# Shaping a nanobody against a Sphingomonas DUF6916 protein

The target is a DUF6916 domain-containing protein from Sphingomonas: MTDTQPLPRQIKIEEFLPLVDKTFEVHCDPRNVHLTLIKAIPGRQRAFDDRPPFTLIFHSTPDILLVDGLYVMKSAGFGPDSIFIAPTVAAPGAAPGYYYQAVFN

The starting binder is a 122-residue nanobody: QVQLQESGGGLVQAGGSLRLSCAAAGRISSVNVFGWFRQAPGKEREFVGTMSWSSGRAYYADSVKGRFIISRDNAKNTVYLQMNSLKPEDTAVYYCAALKGNLVLLNEYDYWGQGTQVTVSS

A model of the two together, with the target as the first chain:
């Protein structure tokens, strides 16, 4: 039993769909901050029995910038779980602040 | 402890270029992020740009995007700010800052340099 490493939890897009437009608490040093999940985008369907890929887009107000990295994140009904996010370009006409993507393959 | 020393400031004509250096000493391995800030007389300190030390990715304030470039020299533990197409509005004391954490809040960095003056004449 102790010699077996469990597989990482498979995080699925369905966990995020009800959380679009909701805030996520993000564990940061020196203090936690909030990002808003603004999109959950299904990726191209591949192998039938694999987790379908997807991309999340998060937004922060202009006073907060997170560098790329692995962050513990939680919201109602999600987490705490680790998600890798990286800053990405804002869509034209987007609200002020910074945008981040999390890519799940 | 990390010590930061800026250099390379000076007087430059509008449209000109200048490169600032930030030499870092001490426990550099504890630093995750380097940043550049500036403060003009009578104004609050303003974020200019930041760089993740591990990835080398840089992120810039809108007012300097496309004109300023942050780079590094790992062998010299030095971060650079290349400032191009300078405007009189860029006149300020420029500060280098270092952060152990991963949250880039303006003016909440752990270590700060003493600043170097940049003056852009019209």

The site centres on two stretches of the target, C28 to V33 and D63 to D68, with Y71 and P87 alongside. The nanobody's CDR3 touches both stretches, CDR1 rests on target V67, and CDR2 reaches target L65, D68 and P87. Residues are numbered sequentially along each chain, without an antibody numbering scheme.

None of these binders has been made or tested, so every structure and binding effect is a prediction. Each design mutates the current lead, initially the starting nanobody, and is compared with it. Mutations carry forward only when a design becomes the lead.

## CDR3 and its CDR2 neighbours

We begin with Y to G at position 59 and L to Y at position 103. Binder Y59 packs on target L65 and P87 and hydrogen-bonds to D68, while binder L103 sits against target C28, P30, V33 and L66. The pair renders the binder less potent in the prediction, and no reliable pose emerges. Removing one ring may leave a gap and adding another may cause crowding, but the effects cannot be separated.

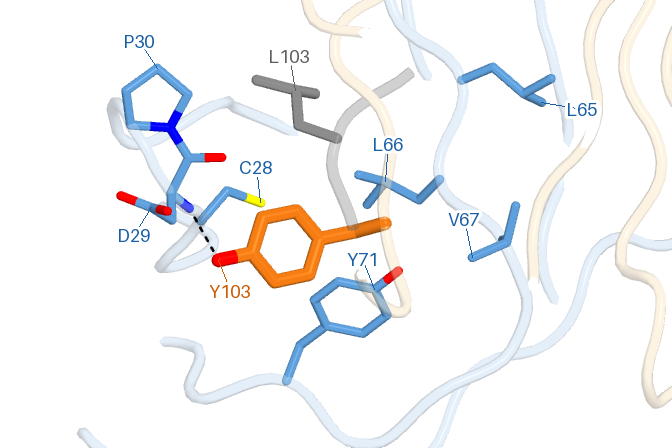
L to Y at position 103 near target C28, P30 and L66, with the old side chain gray, the new one orange and target residues blue. These views use one predicted model apiece and draw its polar contacts as dashes; the discussion ignores those that don't recur across predictions.

Next comes N to F at position 102. Binder N102 hydrogen-bonds to the backbone of target D29 and packs on Y71. The mutation is predicted to make the nanobody bind worse. Its placement becomes uncertain, plausibly because phenylalanine's side chain cannot replace the amide's hydrogen bond.

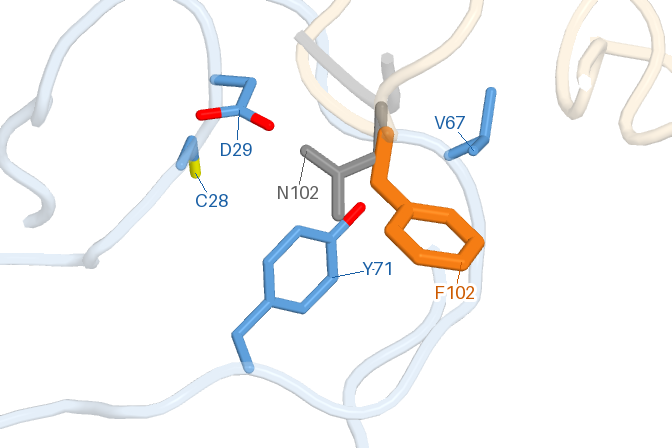
N to F at position 102, beside target D29 and Y71.

Another design combines R to Y at position 57 with V to A at position 104. Binder R57 only grazes target D68 and A86. Binder V104 packs on target L65, and their backbones share a hydrogen bond. This variant probably binds better, according to the model, and becomes the current lead.

Y57 now packs on target D68, and A104 keeps both interactions with L65. Nearby, binder N102 gains packing on target C28 and a backbone hydrogen bond with V67. A smaller residue at 104 may let CDR3 settle closer, though the tyrosine could equally account for the gain.

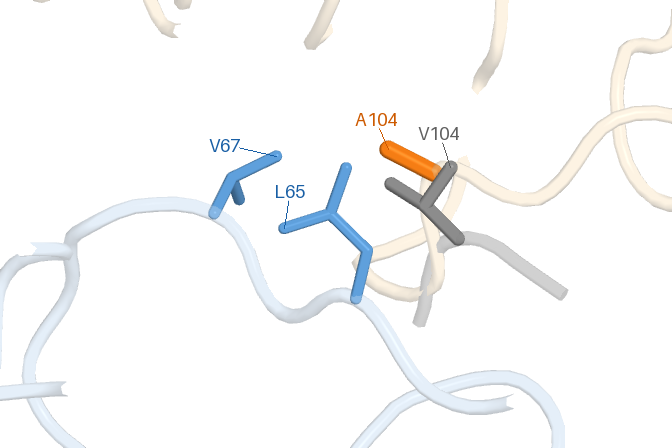
V to A at position 104, beside target L65 and V67.

Now take G to R at position 101 with N to G at position 102. Binder G101 brushes target D29, while N102 packs on C28 and Y71 and hydrogen-bonds to the backbones of D29 and V67. The computed call is strongly unfavorable. The model cannot settle on a complex. Arginine might seem a natural partner for D29, but it adds considerable bulk just as its neighbour loses a side chain, and either change could disturb the loop.

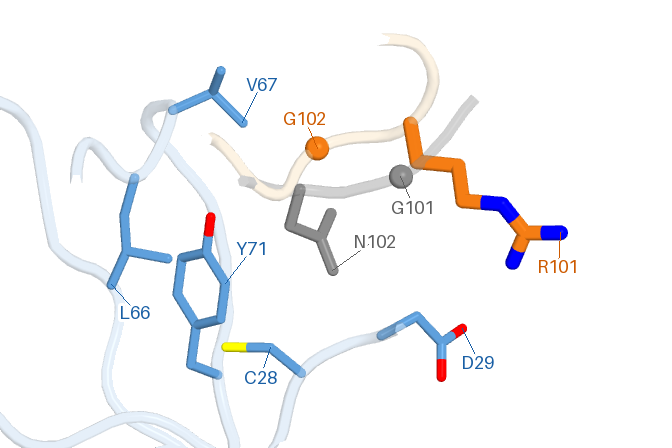
G to R at position 101 and N to G at position 102, near target C28, D29, V67 and Y71.

## Along CDR3, from target R31 to L65

E to W at position 108 replaces the binder residue that forms a salt bridge with target R31. Our calculations indicate that it strongly disfavors complex formation. No dependable pose remains, probably because a large neutral ring cannot supply the charge that pairs with the arginine.

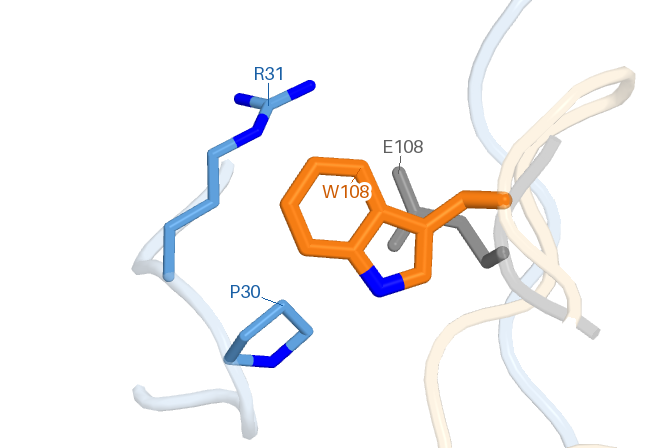
E to W at position 108, beside target P30 and R31.

L to S at position 103 changes a leucine nestled among target C28, P30, R31, V33 and L66. It renders the binder much less potent in the model, which finds no convincing docking arrangement. Small, polar serine would likely leave this mostly hydrophobic patch uncovered.

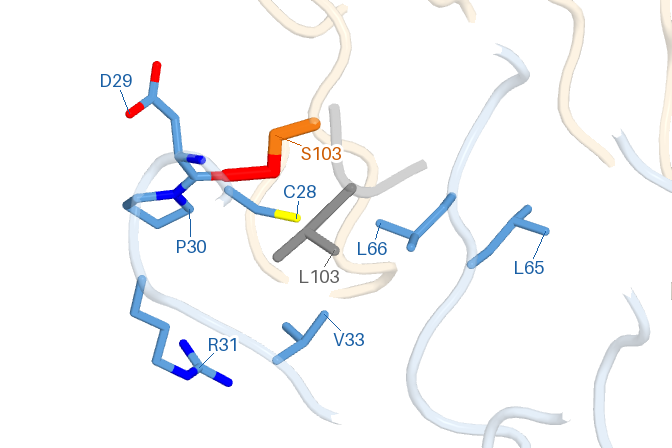
L to S at position 103, near target C28, P30, R31, V33 and L66.

N to F at position 102 returns, this time in a lead whose asparagine touches target C28, D29, V67 and Y71. It is predicted to make binding much worse. The pose is again unresolved, suggesting that a rigid ring is a poor substitute for an amide beside the target's backbone.

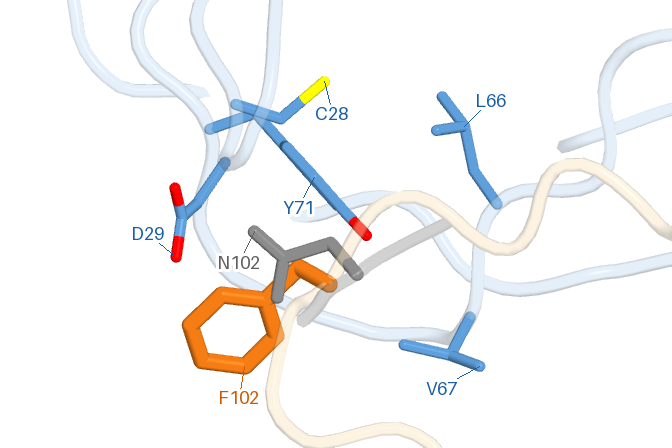
N to F at position 102, among target C28, D29, V67 and Y71.

The next design pairs N to S at position 102 with L to D at position 105. The asparagine has the same contacts, and binder L105 packs on target D63, I64 and L65. The variant is expected to bind far worse, and its orientation is unclear. Serine may be too short to reach, while aspartate puts a negative charge beside target D63 and two hydrophobic residues. Either could be responsible.

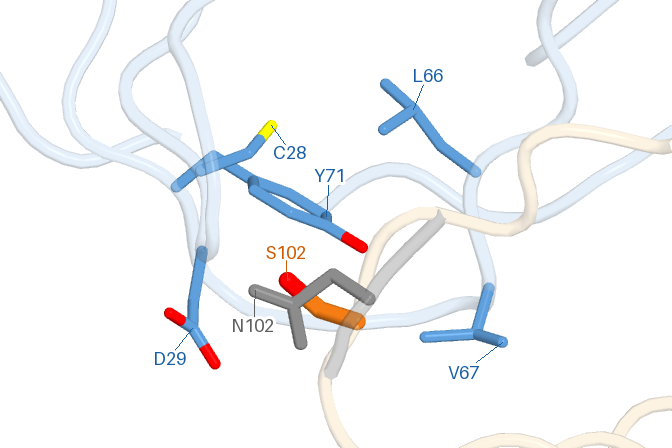
N to S at position 102, near target C28, D29, V67 and Y71.

Y to K at position 59 comes with L to F at position 103. In the current lead, binder Y59 packs on target P87, and L103 occupies the patch around target P30 and L66. The predicted effect is strongly unfavorable, with no trustworthy complex to inspect. Lysine lacks a flat face to lay against proline, and phenylalanine may be too broad for leucine's place, but neither is examined alone.

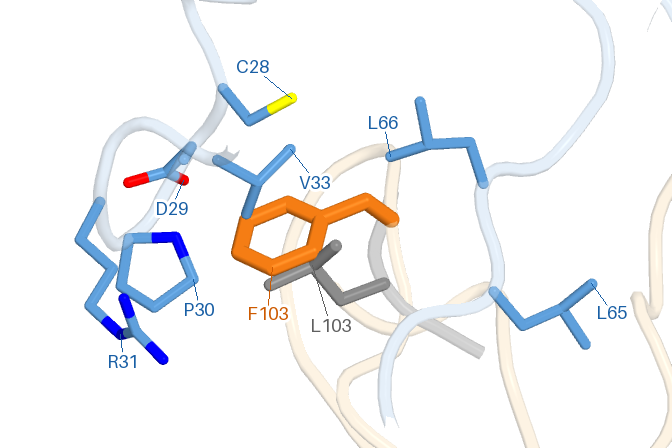
L to F at position 103, near target C28, P30, V33 and L66.

L to V at position 103 is a more conservative change against the same target patch. Our calculations indicate that it disfavors the complex. Even here the pose is uncertain. Valine is hydrophobic but shorter and branches nearer the backbone, so reach and shape seem to matter as well as greasiness.

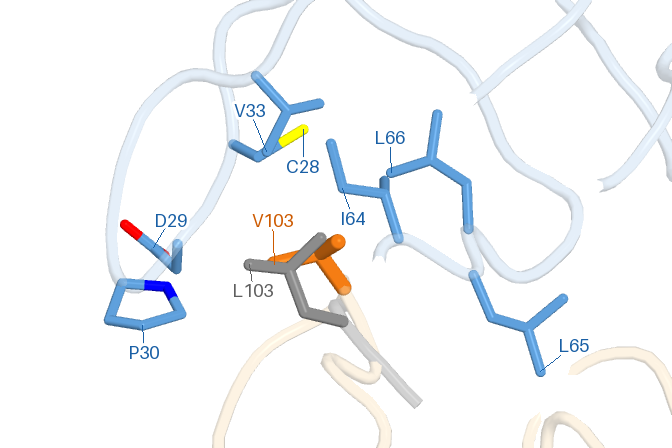
L to V at position 103, near target C28, P30, V33 and L66.

N to S at position 32, in CDR1, is joined by L to H at position 105. Binder N32 has only a glancing contact with target V67, whereas L105 lies along D63, I64 and L65. Together they render the binder far less potent in the prediction. No clear binding mode appears. A polar histidine in leucine's place is a plausible cause, although N32 could matter to the shape of its own loop.

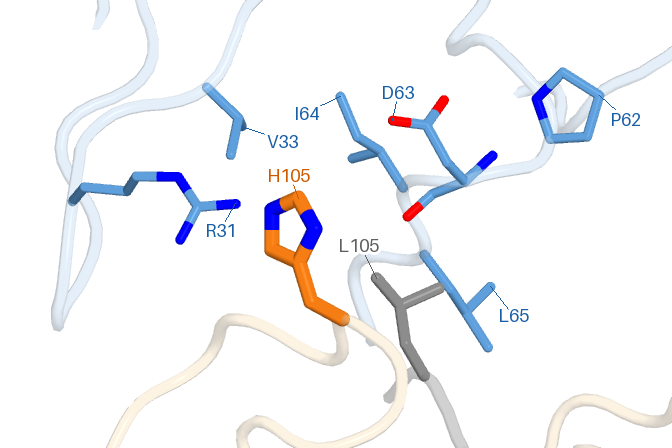
L to H at position 105, beside target D63, I64 and L65.

E to D at position 108 shortens the binder's salt-bridge partner for target R31 while keeping its charge. The model marks this as binding worse. D108 makes no lasting contact with the target, and binder N102 loses its packing on target C28. The bridge apparently needs glutamate's extra carbon as well as its charge.

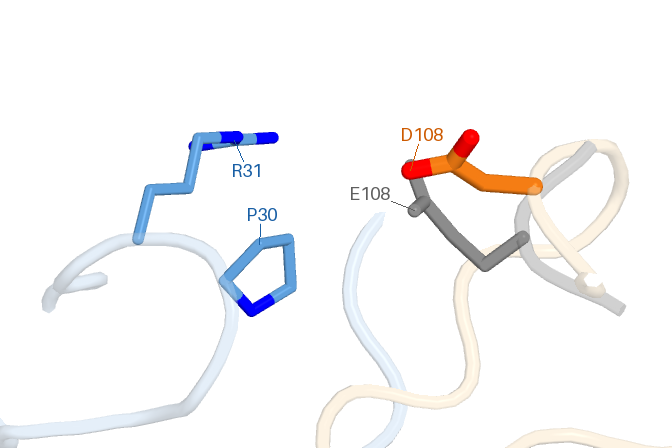
E to D at position 108, beside target P30 and R31.

L to P at position 103 again alters the residue facing target C28, P30, R31, V33 and L66. This variant probably binds much worse, by the calculation, and cannot be placed with confidence. Proline lacks leucine's reach and constrains the backbone, which may disrupt the hydrogen bonds made by binder residues 102 and 104.

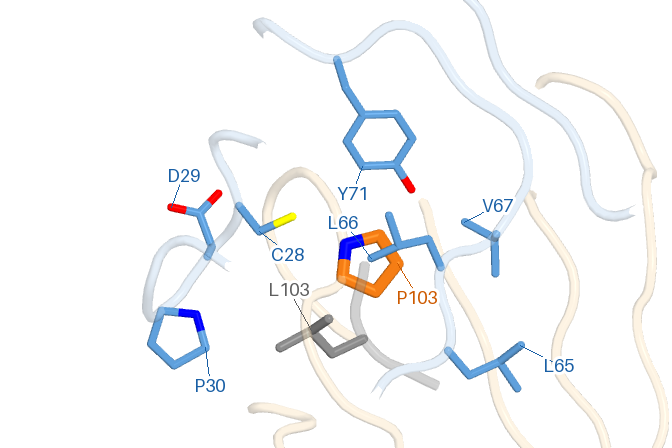
L to P at position 103, near target C28, P30 and L66.

## Around target V67 and D68

Over in CDR2, S to N at position 52 replaces a serine that scarcely meets target D68. The computed verdict is strongly favorable, and this design becomes the current lead.

N52 packs on target D68 and hydrogen-bonds to both its side chain and its backbone. Binder Y57 also gains a hydrogen bond to the backbone of target P87, and binder K65, in the framework, now packs on target V89. The longer amide seems to span a gap that serine leaves open, perhaps seating this whole side of the nanobody more firmly.

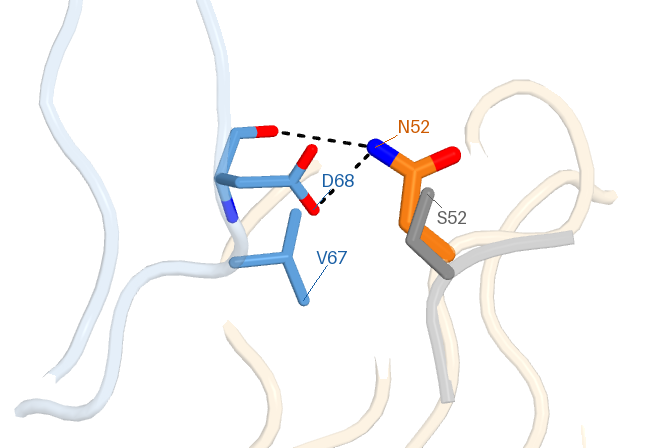
S to N at position 52, beside target V67 and D68.

N to F at position 102 is tried on this lead too, where the asparagine still touches target C28, D29, V67 and Y71. Our calculations indicate that it disfavors complex formation. This time there is a pose to read. F102 packs on target V67 and Y71 and keeps the backbone bond with V67, but loses the hydrogen bonds to D29 and the packing on C28. The ring appears to hold one stretch of the target while letting go of the other.

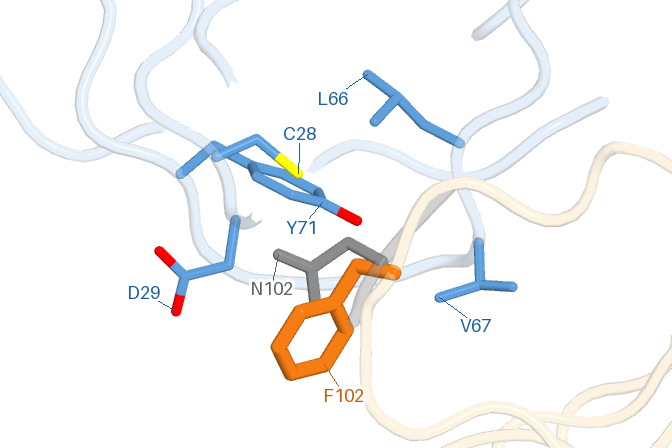
N to F at position 102, shown with target C28, D29, V67 and Y71.

T to Y at position 50 enlarges a binder residue that only skims target V67. It renders the binder more potent in the model, giving a new current lead. Y50 packs on target V67 and P87 and hydrogen-bonds to the side chain and backbone of D68. Tyrosine likely suits this spot because its ring covers hydrophobic surface while its hydroxyl reaches polar partners.

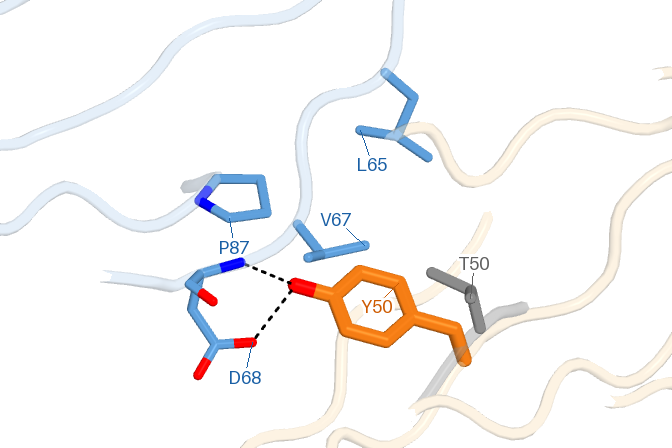
T to Y at position 50, near target V67, D68 and P87.

N to Q at position 102 lengthens the amide lying between target C28, D29, V67 and Y71. It is predicted to make the nanobody bind about the same, so the lead keeps asparagine. Q102 preserves the hydrogen bonds and adds packing on target V67, and binder L103 picks up contact with target C28. Keeping the amide seems to matter more than the extra packing.

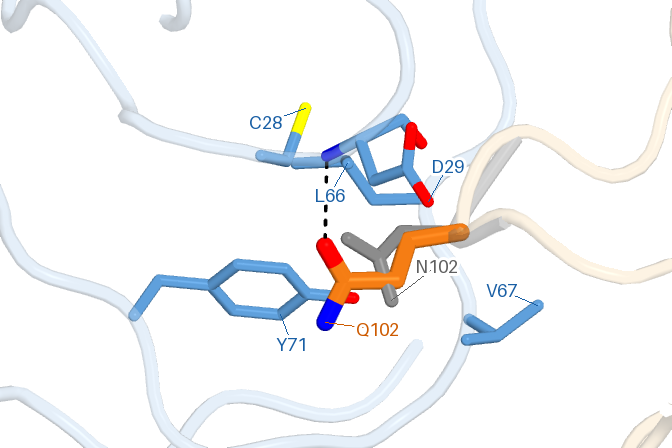
Position 102 mutated from N to Q, among target C28, D29, V67 and Y71.

V to K at position 33 is combined with Y to R at position 50. Both original binder residues pack on target V67, and Y50 also engages D68 and P87. The variant is expected to bind far worse, with no credible pose of its own. Although D68 is acidic, both mutations bring positive charge next to hydrophobic V67. That is a likely mismatch, but the blame cannot be divided.

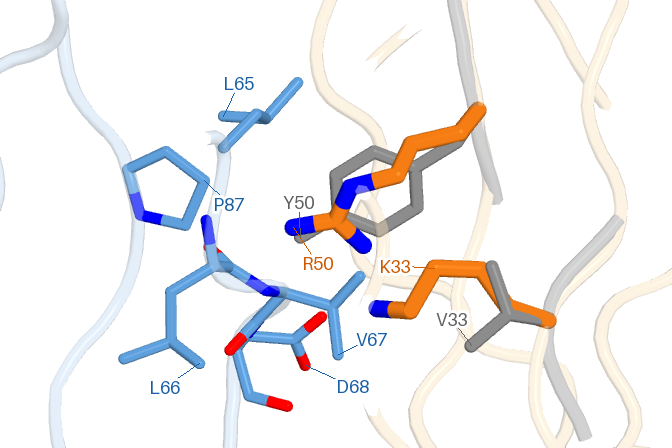
V to K at position 33 and Y to R at position 50, laid onto the earlier design's pose near target V67, D68 and P87.

## The assembled interface

The best design overall carries T to Y at position 50, S to N at position 52, R to Y at position 57 and V to A at position 104. It is predicted to bind far better than the starting nanobody, with a confidently modelled interface.

Its sequence is: QVQLQESGGGLVQAGGSLRLSCAAAGRISSVNVFGWFRQAPGKEREFVGYMNWSSGYAYYADSVKGRFIISRDNAKNTVYLQMNSLKPEDTAVYYCAALKGNLALLNEYDYWGQGTQVTVSS

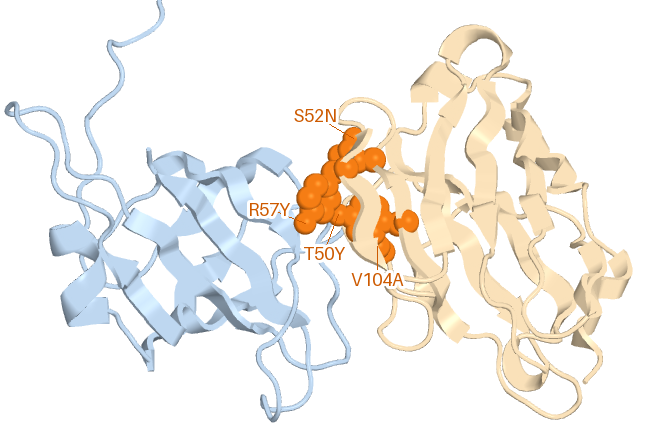
The whole final complex, with the target pale blue, the binder pale orange and side chains that differ from the start as orange spheres.

## What this target wants

Around target D68, the predictions favor neutral hydrogen-bonding side chains with enough reach. Binder N52 and Y50 each help as single mutations, joining S55 at this aspartate. Binder Y57 and Y59 lay aromatic rings against target P87, and binder V33 covers target V67.

In CDR3, the predictions favor preserving a close fit: an amide, N or Q, at 102 for the backbone of target D29, leucine at 103 for the patch around target P30 and L66, and glutamate at 108 for target R31. Alanine at 104 retains the backbone bond with target L65, and leucine at 105 covers target I64 and L65, though neither position is varied alone.

The clearest things to avoid are phenylalanine at 102, shorter residues at 103, and loss of either charge or length at 108. Paired mutations also caution, less conclusively, against rings at 103, polar residues at 105, losing the ring at 59, and positive charges beside target V67.